# Mutating a minibinder against D,D-heptose 1,7-bisphosphate phosphatase

The target is bacterial D,D-heptose 1,7-bisphosphate phosphatase.

Target sequence: MTQKKPAVFFDRDGVLNIDHGYVHRREDFAWMPGAIEAVKWCKDNGWLVFVITNQSGVARGFYTEQHVRDLHACMNRELKQHGTAIDAFYYCPHHISGVVEEYCVSCNCRKPGPGMIQQAIEEWPVDAGRSILIGDKASDVAAAQAAGIQGYLFPGGNLLKFVKAIITSQLKVGKCL

Starting binder: QLSKFAEEQKKEAKEMIKKMGFKKALEKYKKELEELEKNDPNNEEKHSELYLKMYFVKKLLMEEEKKEKQ

In silico complex, binder last:
Amino acid sequence: MTQKKPAVFFDRDGVLNIDHGYVHRREDFAWMPGAIEAVKWCKDNGWLVFVITNQSGVARGFYTEQHVRDLHACMNRELKQHGTAIDAFYYCPHHISGVVEEYCVSCNCRKPGPGMIQQAIEEWPVDAGRSILIGDKASDVAAAQAAGIQGYLFPGGNLLKFVKAIITSQLKVGKCL
Amino acid sequence: QLSKFAEEQKKEAKEMIKKMGFKKALEKYKKELEELEKNDPNNEEKHSELYLKMYFVKKLLMEEEKKEKQ
């Protein structure tokens, strides 16, 4: 029987990478300061690590799902070079107001809906009660709330230091795990 | 259920917001963070204080914007 583990759910744009709009190519991608170290620290301390990201650029015709998957593969190759990895990437390619018809749909996966988080919990041995989400927008916190996990707004700066402040500082009464 | 440490940071963040507003409070803490990284980069307690204050500024701003849209 696989023991459940706490998970950290990271938004991508504005949390793991600098957000300058529709980032889909490696040459436009820059890690947020401390992001690689944050993933490694979480993994080293027994957390599952997931990405959940809205990628409406697919529905808007700016890039394809393959571009998204290729960038995520590139991210994980770089993380593996630093002795870590993201356990799984979840993305939503949909937007009701897009231009690529097959992606212009209403869905449960686009944040603030909880669908990507729920899928990760279904597919992995996640202890939701000890899990957290780190995002940079209200829709991230709303998705976490809808999935029954605690969401936190990343305010900028070094992601590792923020993650440590949330998990190991005494933010809440009782010991952080 | 915030710890005493976190309650202190929240109180300080609220006082700064009252003094100069959300945007300027966040900018002030980011500048303090830059100085901390330059002058005392291994001070974990001061990093935690600043990140929690910045977090509370952003969280309270989000809550205020949500109320204004209702």

Every structure and every effect on binding described here comes from computation, not from experiment.

## Round 1: leucine in place of Tyr55

Is this binder mutation deleterious relative to the starting design, our first reference? Yes, severely so in the prediction. From helix 3, Tyr55 rests against the target's Tyr152, Leu153 and Phe162. With leucine no reliable pose emerges, suggesting that hydrophobicity alone does not satisfy this patch.

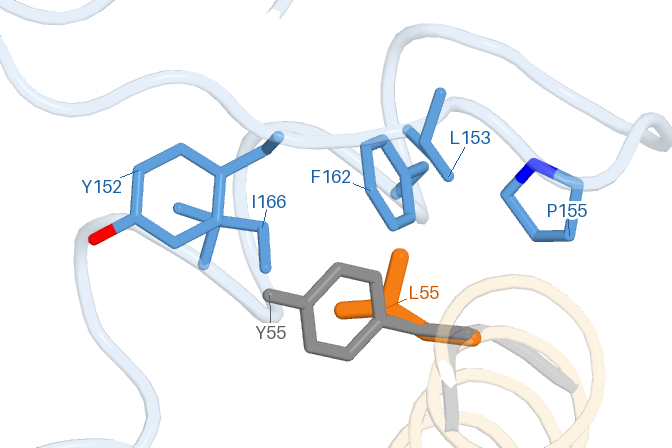
Leucine (orange) in place of Tyr55 (gray), overlaid on the reference pose near target Tyr152, Leu153 and Phe162 (blue). Dashes in these pictures mark polar contacts in a single prediction; the text goes by what most predictions agree on, which may be fewer bonds.

## Round 2: arginine in place of Leu52

Does this variant bind less well than the reference? Yes, it is predicted to bind far less well. Leu52, in helix 3, grazes target Ala165, Ile166, Ser169 and Leu171. Arginine leaves the pose uncertain, perhaps because a long, charged side chain suits this mostly nonpolar surface poorly.

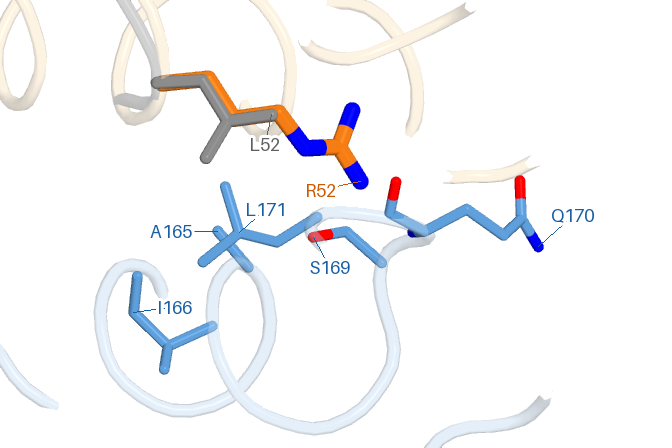
Arginine in place of Leu52, overlaid near target Ala165, Ile166 and Leu171.

## Round 3: phenylalanine in place of Leu60

What consequence does this mutation have? Predicted binding becomes stronger, and the variant becomes the reference. Neither side chain at this helix 3 position steadily touches the target, so contacts do not explain the gain.

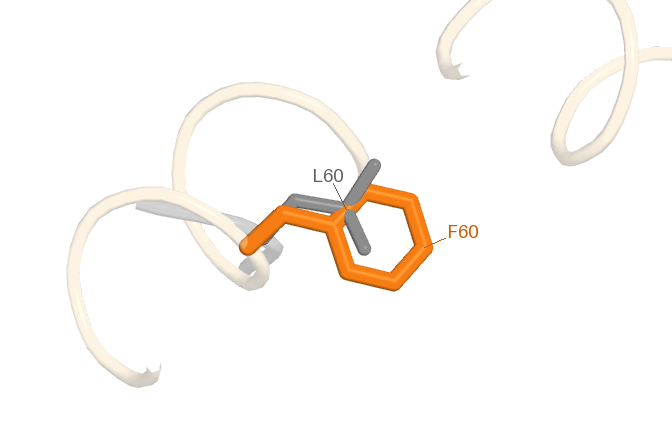
Phenylalanine in place of Leu60, with no target residue close enough to draw.

## Round 4: glutamine in place of Tyr55

If the reference acquires this glutamine, which way would binding move? Sharply downward, by prediction. The ring that lies on target Tyr152, Leu153 and Phe162 is gone, and no dependable pose forms. In this background, glutamine apparently cannot make up for it.

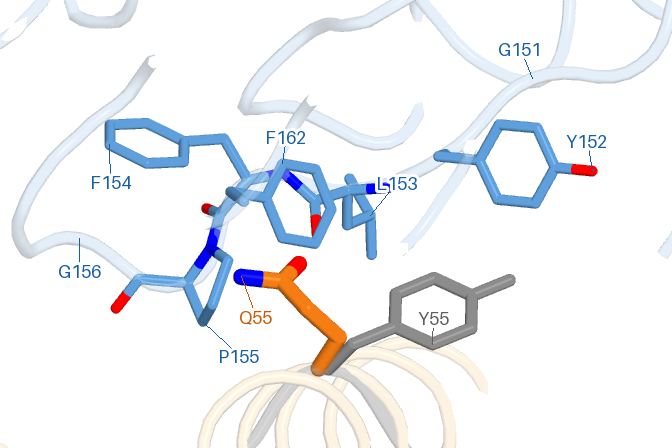
Glutamine in place of Tyr55, overlaid near target Tyr152, Leu153 and Phe162.

## Round 5: tyrosine in place of Phe5, serine in place of Glu45, aspartate in place of His47

Is this trio deleterious? Yes, computed binding is far weaker, and the pose is uncertain. Of the three original residues, only His47 in helix 3 has a steady partner, hydrogen-bonding to target Lys161, but no single mutation can be blamed.

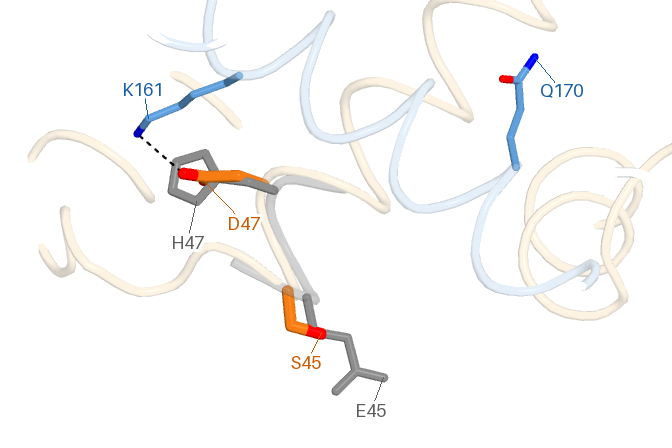
Aspartate in place of His47 and serine in place of Glu45, with target Lys161 and Gln170.

## Round 6: tyrosine in place of Lys59

Does this variant bind less well? No, it is predicted to bind better and becomes the reference. Both side chains only brush target Leu153 from helix 3, and binder Lys58 loses its hydrogen bond to the target's Phe154 backbone. The contacts leave the gain unexplained.

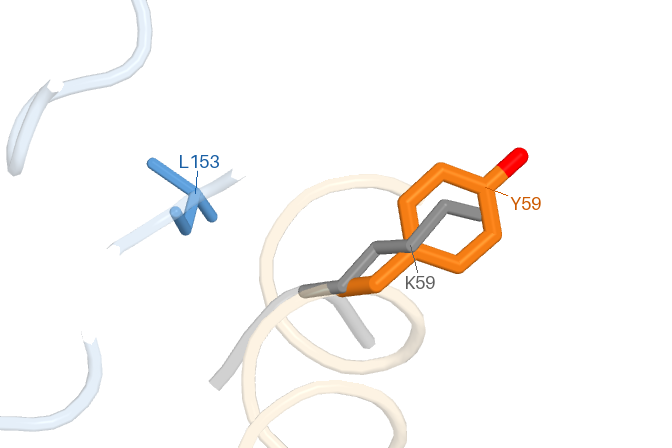
Tyrosine in place of Lys59, beside target Leu153.

## Round 7: histidine in place of Gln1, alanine in place of Pro41, glutamine in place of Glu44

What do these mutations do to binding? Modelled binding becomes much weaker. The binder's first residue loses its faint contacts, while loop residue Ala41 gains a backbone hydrogen bond to target Lys161. Helix 3 loses Glu44's salt bridge to target Lys164, a plausible cost that is not isolated here.

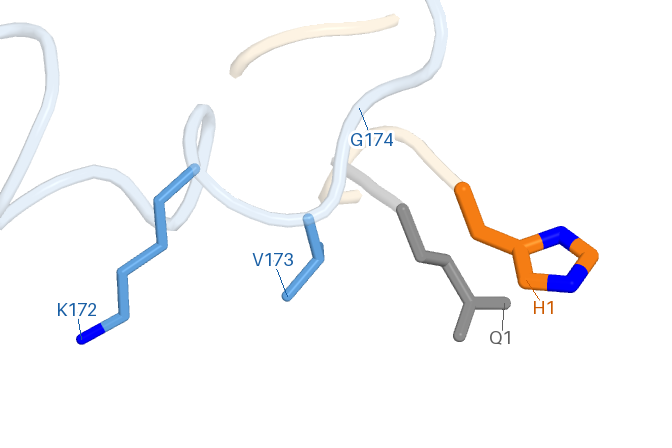
Histidine in place of Gln1, near target Lys172, Val173 and Gly174.

## Round 8: serine in place of His47, glutamine in place of Tyr55 and of Lys66

Were the reference to acquire these helix 3 mutations, where would binding move? Upward, by prediction, and all three are carried forward.

Gln55 keeps the packing against target Tyr152, Leu153 and Phe162, gives up Ile166 and adds a hydrogen bond to the Leu153 backbone. An amide is well suited to pairing with an exposed strand. Ser47 loses histidine's hydrogen bond to target Lys161, and Gln66 newly grazes target Ala138.

Elsewhere, binder Pro41 and Lys58 gain hydrogen bonds to target Lys161 and Phe154 respectively, and binder Tyr59 settles against target Val141. Glutamine at 55 fares badly in round 4, so its effect seems to depend on the surrounding sequence, and the credit belongs to the combination.

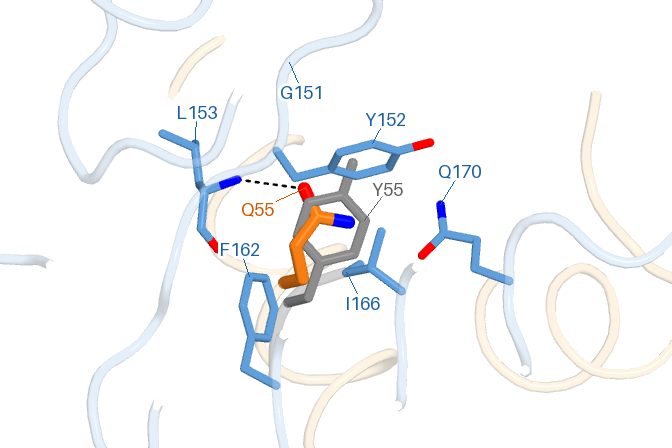
Glutamine in place of Tyr55, with target Tyr152, Leu153, Phe162 and Ile166.

## Round 9: isoleucine in place of Lys58

Is this mutation deleterious? Yes, the predicted loss is large. From helix 3, Lys58 lies along target Leu153 and Pro155 and hydrogen-bonds to the Phe154 backbone. Isoleucine keeps only Leu153, the pose shifts, and binder Gln55 loses much of its packing. Lysine's reach and amino group probably help set the helix in position.

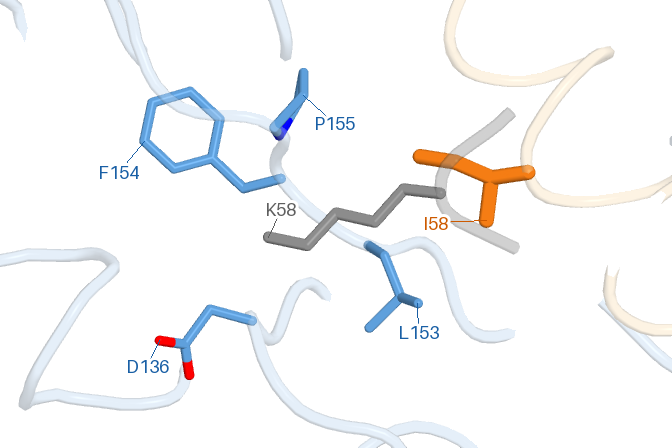
Isoleucine in place of Lys58, near target Leu153, Phe154 and Pro155.

## Round 10: lysine in place of Tyr59

Does this reversion bind less well? Yes, far less well in the model. In the reference, Tyr59 covers target Val141 and Leu153 and hydrogen-bonds to Gln145. Lysine yields no trustworthy pose, suggesting that the ring and hydroxyl now help hold the interface.

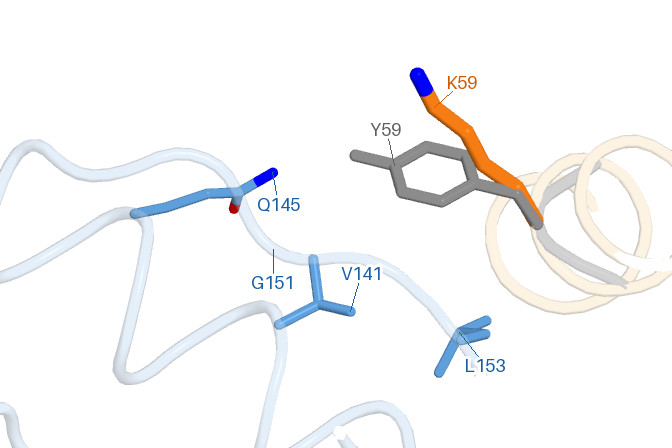
Lysine in place of Tyr59, overlaid near target Val141, Gln145 and Leu153.

## Round 11: glutamate in place of Tyr51

What consequence does glutamate have here? Predicted binding becomes much weaker. Tyr51, in helix 3, nestles against target Gly157, Lys161 and Phe162 and hydrogen-bonds to the Asn158 backbone. Glutamate offers neither ring nor hydrogen-bond donor, which may be why no settled pose appears.

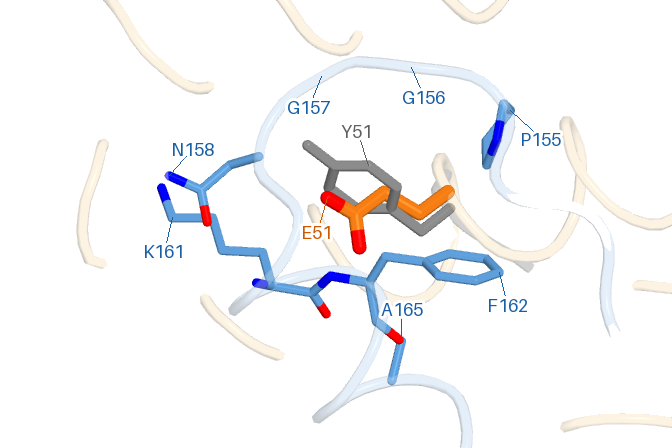
Glutamate in place of Tyr51, overlaid near target Asn158, Lys161 and Phe162.

## Round 12: leucine in place of Tyr51

With leucine there instead, which way would binding move? Downward in the prediction, though less steeply. Leucine keeps the packing on target Lys161 and Phe162 but loses Gly157 and the bond to Asn158. Nonpolar bulk seems to do only part of tyrosine's job.

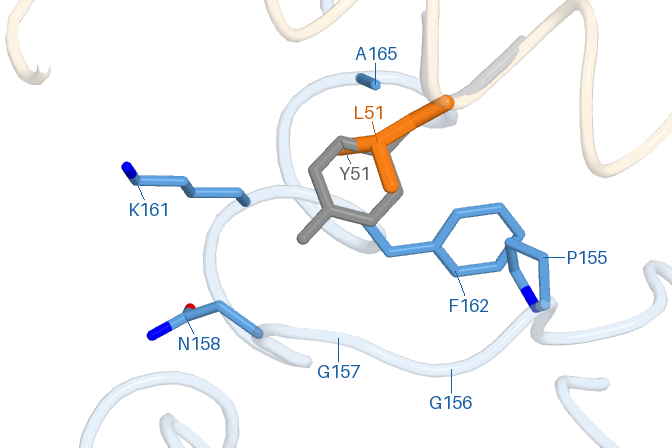
Leucine in place of Tyr51, near target Gly157, Asn158, Lys161 and Phe162.

## Round 13: glutamine in place of Ser3, tyrosine in place of Ser48, tryptophan in place of Tyr59

Is this set deleterious? Yes, computed binding drops steeply. In the reference, loop residue Ser3 hydrogen-bonds to the target backbone at Ser169 and Gln170, while binder Ser48 and Tyr59 sit against target Ala165 and Val141 respectively. All three replacements are larger and the pose becomes uncertain, so crowding is a possible cause.

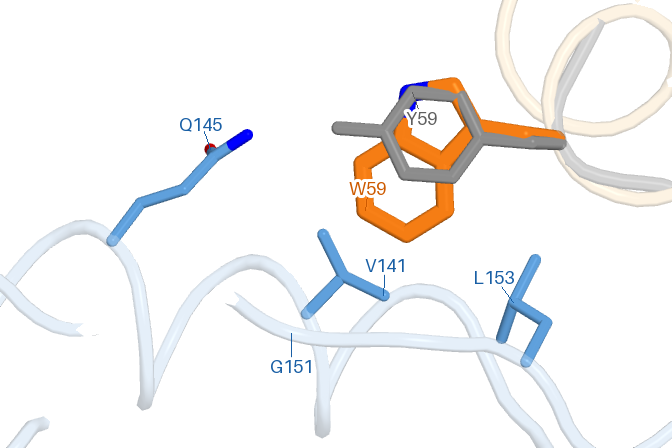
Tryptophan in place of Tyr59, overlaid near target Val141, Gln145 and Leu153.

## Round 14: lysine in place of Ser3, isoleucine in place of Glu32 and of Leu52

Does this variant bind less well? Yes, it is expected to bind far less well. Lys3 loses all of serine's contacts, and Ile52 keeps target Ala165 but not Gln170. Position 32, in helix 2, has no steady contact either way. The lost hydrogen bonds may matter, but the effects cannot be separated.

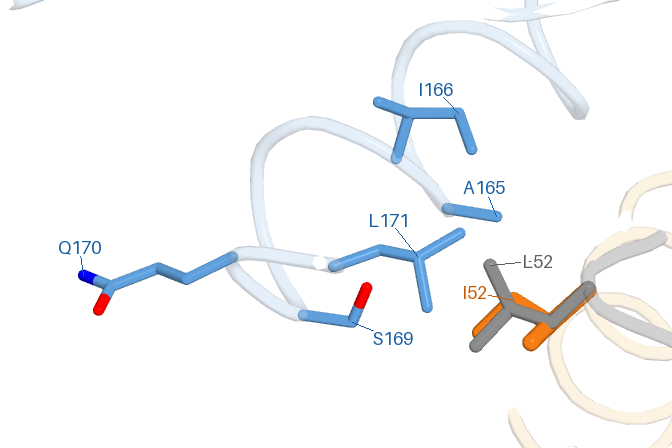
Isoleucine in place of Leu52, near target Ala165 and Gln170.

## Round 15: glutamine in place of Pro41 and of Phe56, methionine in place of Gln55

What follows for binding? It is predicted to weaken. Met55 adds packing on target Ile166 but lacks the hydrogen bond to Leu153. Gln41 loses the backbone bond to target Lys161, and Gln56 a light touch on target Gln170. Binder Leu52 and Tyr59 also shed packing, so the cost may be shared.

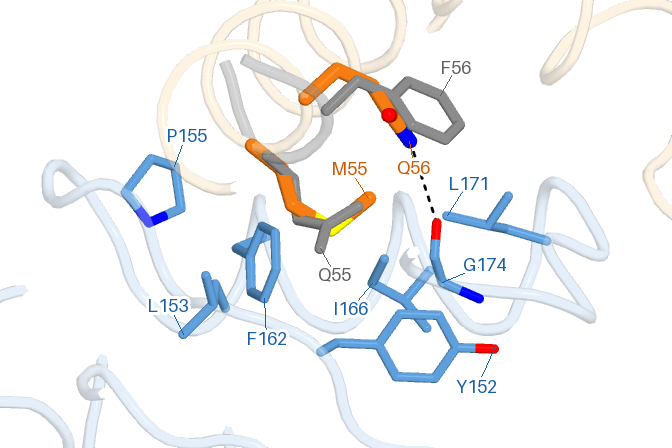
Methionine in place of Gln55 and glutamine in place of Phe56, with target Tyr152, Leu153 and Ile166.

## Round 16: threonine in place of Lys4, serine in place of Ala6, tyrosine in place of Pro41

If the reference takes on all three, where would binding go? Far downward, by prediction. Tyr41 keeps the backbone bond to target Lys161 and adds packing. In helix 1, Thr4 skims target Val173 and Ser6 loses alanine's contact with target Gln170. Binder Ser3 also loses its bond to target Ser169, so a loosened N-terminus may contribute.

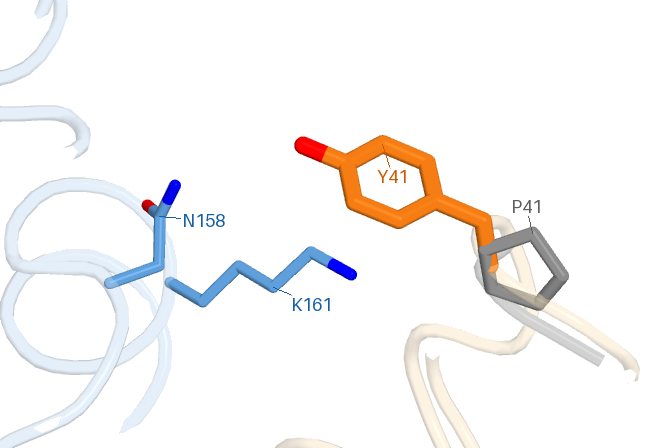
Tyrosine in place of Pro41, near target Asn158 and Lys161.

## Round 17: lysine in place of Ser3 and of Tyr59, leucine in place of Phe5

Is this combination deleterious? Yes, heavily so in the model. Lys3 trades serine's hydrogen bonds for contact with target Leu177, and Leu5 loses phenylalanine's packing on target Ser169. Lys59 keeps target Leu153 and bonds to the Gly151 backbone, but loses Val141 and Gln145. Round 10 suggests that this reversion alone could cause such a drop.

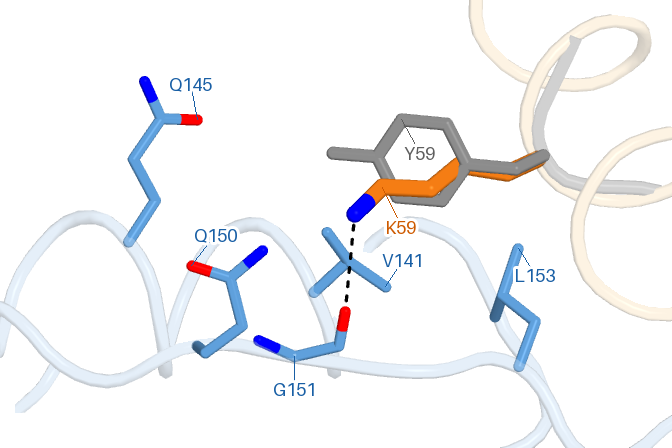
Lysine in place of Tyr59, near target Val141, Gln145, Gly151 and Leu153.

## Round 18: glutamate in place of Gln55

Does this variant bind less well? Yes, predicted binding is far weaker. Glutamate retains glutamine's contacts and adds target Leu171, so its own contacts do not explain the loss. Placing a charge against a nonpolar patch may be costly. Binder Lys58 also loses its bond to target Phe154.

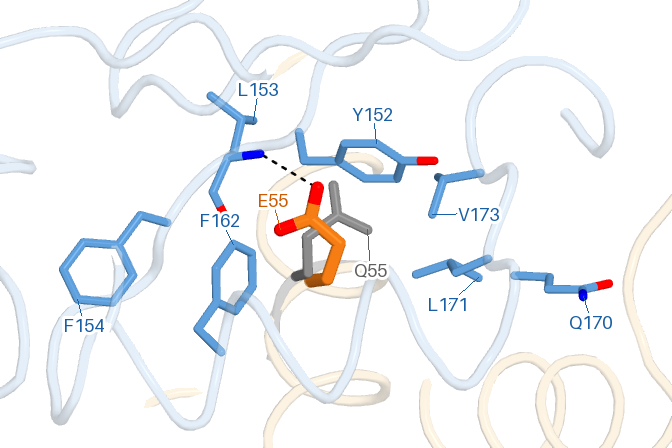
Glutamate in place of Gln55, near target Tyr152, Leu153, Phe162 and Leu171.

## The resulting design

The best design is that of round 8, with Ser47, Gln55, Tyr59, Phe60 and Gln66. It is predicted to bind far better than the start, through a confidently modelled interface.

Final binder: QLSKFAEEQKKEAKEMIKKMGFKKALEKYKKELEELEKNDPNNEEKSSELYLKMQFVKYFLMEEEQKEKQ

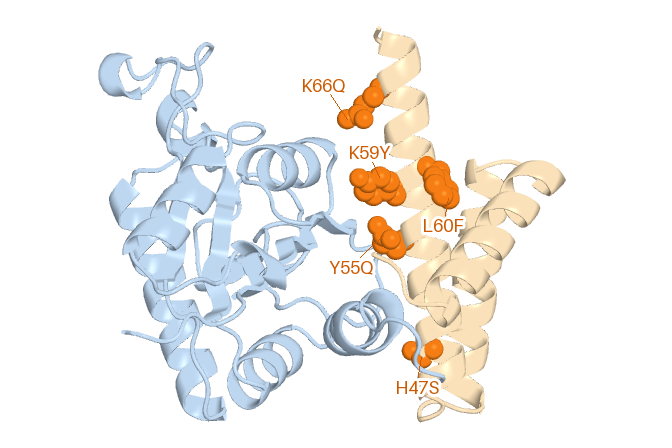
The final complex, with the target pale blue, the binder pale orange and the changed side chains as orange spheres.

## What this target wants from a binder

The predictions favor helix 3 side chains that both pack and hydrogen-bond: tyrosine at 51 for the target's Asn158 loop, lysine at 58 for its Phe154 backbone, and tyrosine at 59 for its Val141 and Gln145. At 55 they favor neutral glutamine against the target's Leu153 strand, though its success is seen only alongside the other retained mutations. Phenylalanine at 60 helps without steady contact.

Less firmly, since the evidence comes from combined mutations, they favor keeping small residues at binder positions 3, 6 and 48, and Glu44 opposite target Lys164.

They disfavor glutamate at 51 or 55, arginine in place of nonpolar Leu52, a return to lysine at 59, and the purely aliphatic replacements tried at 51, 55 and 58.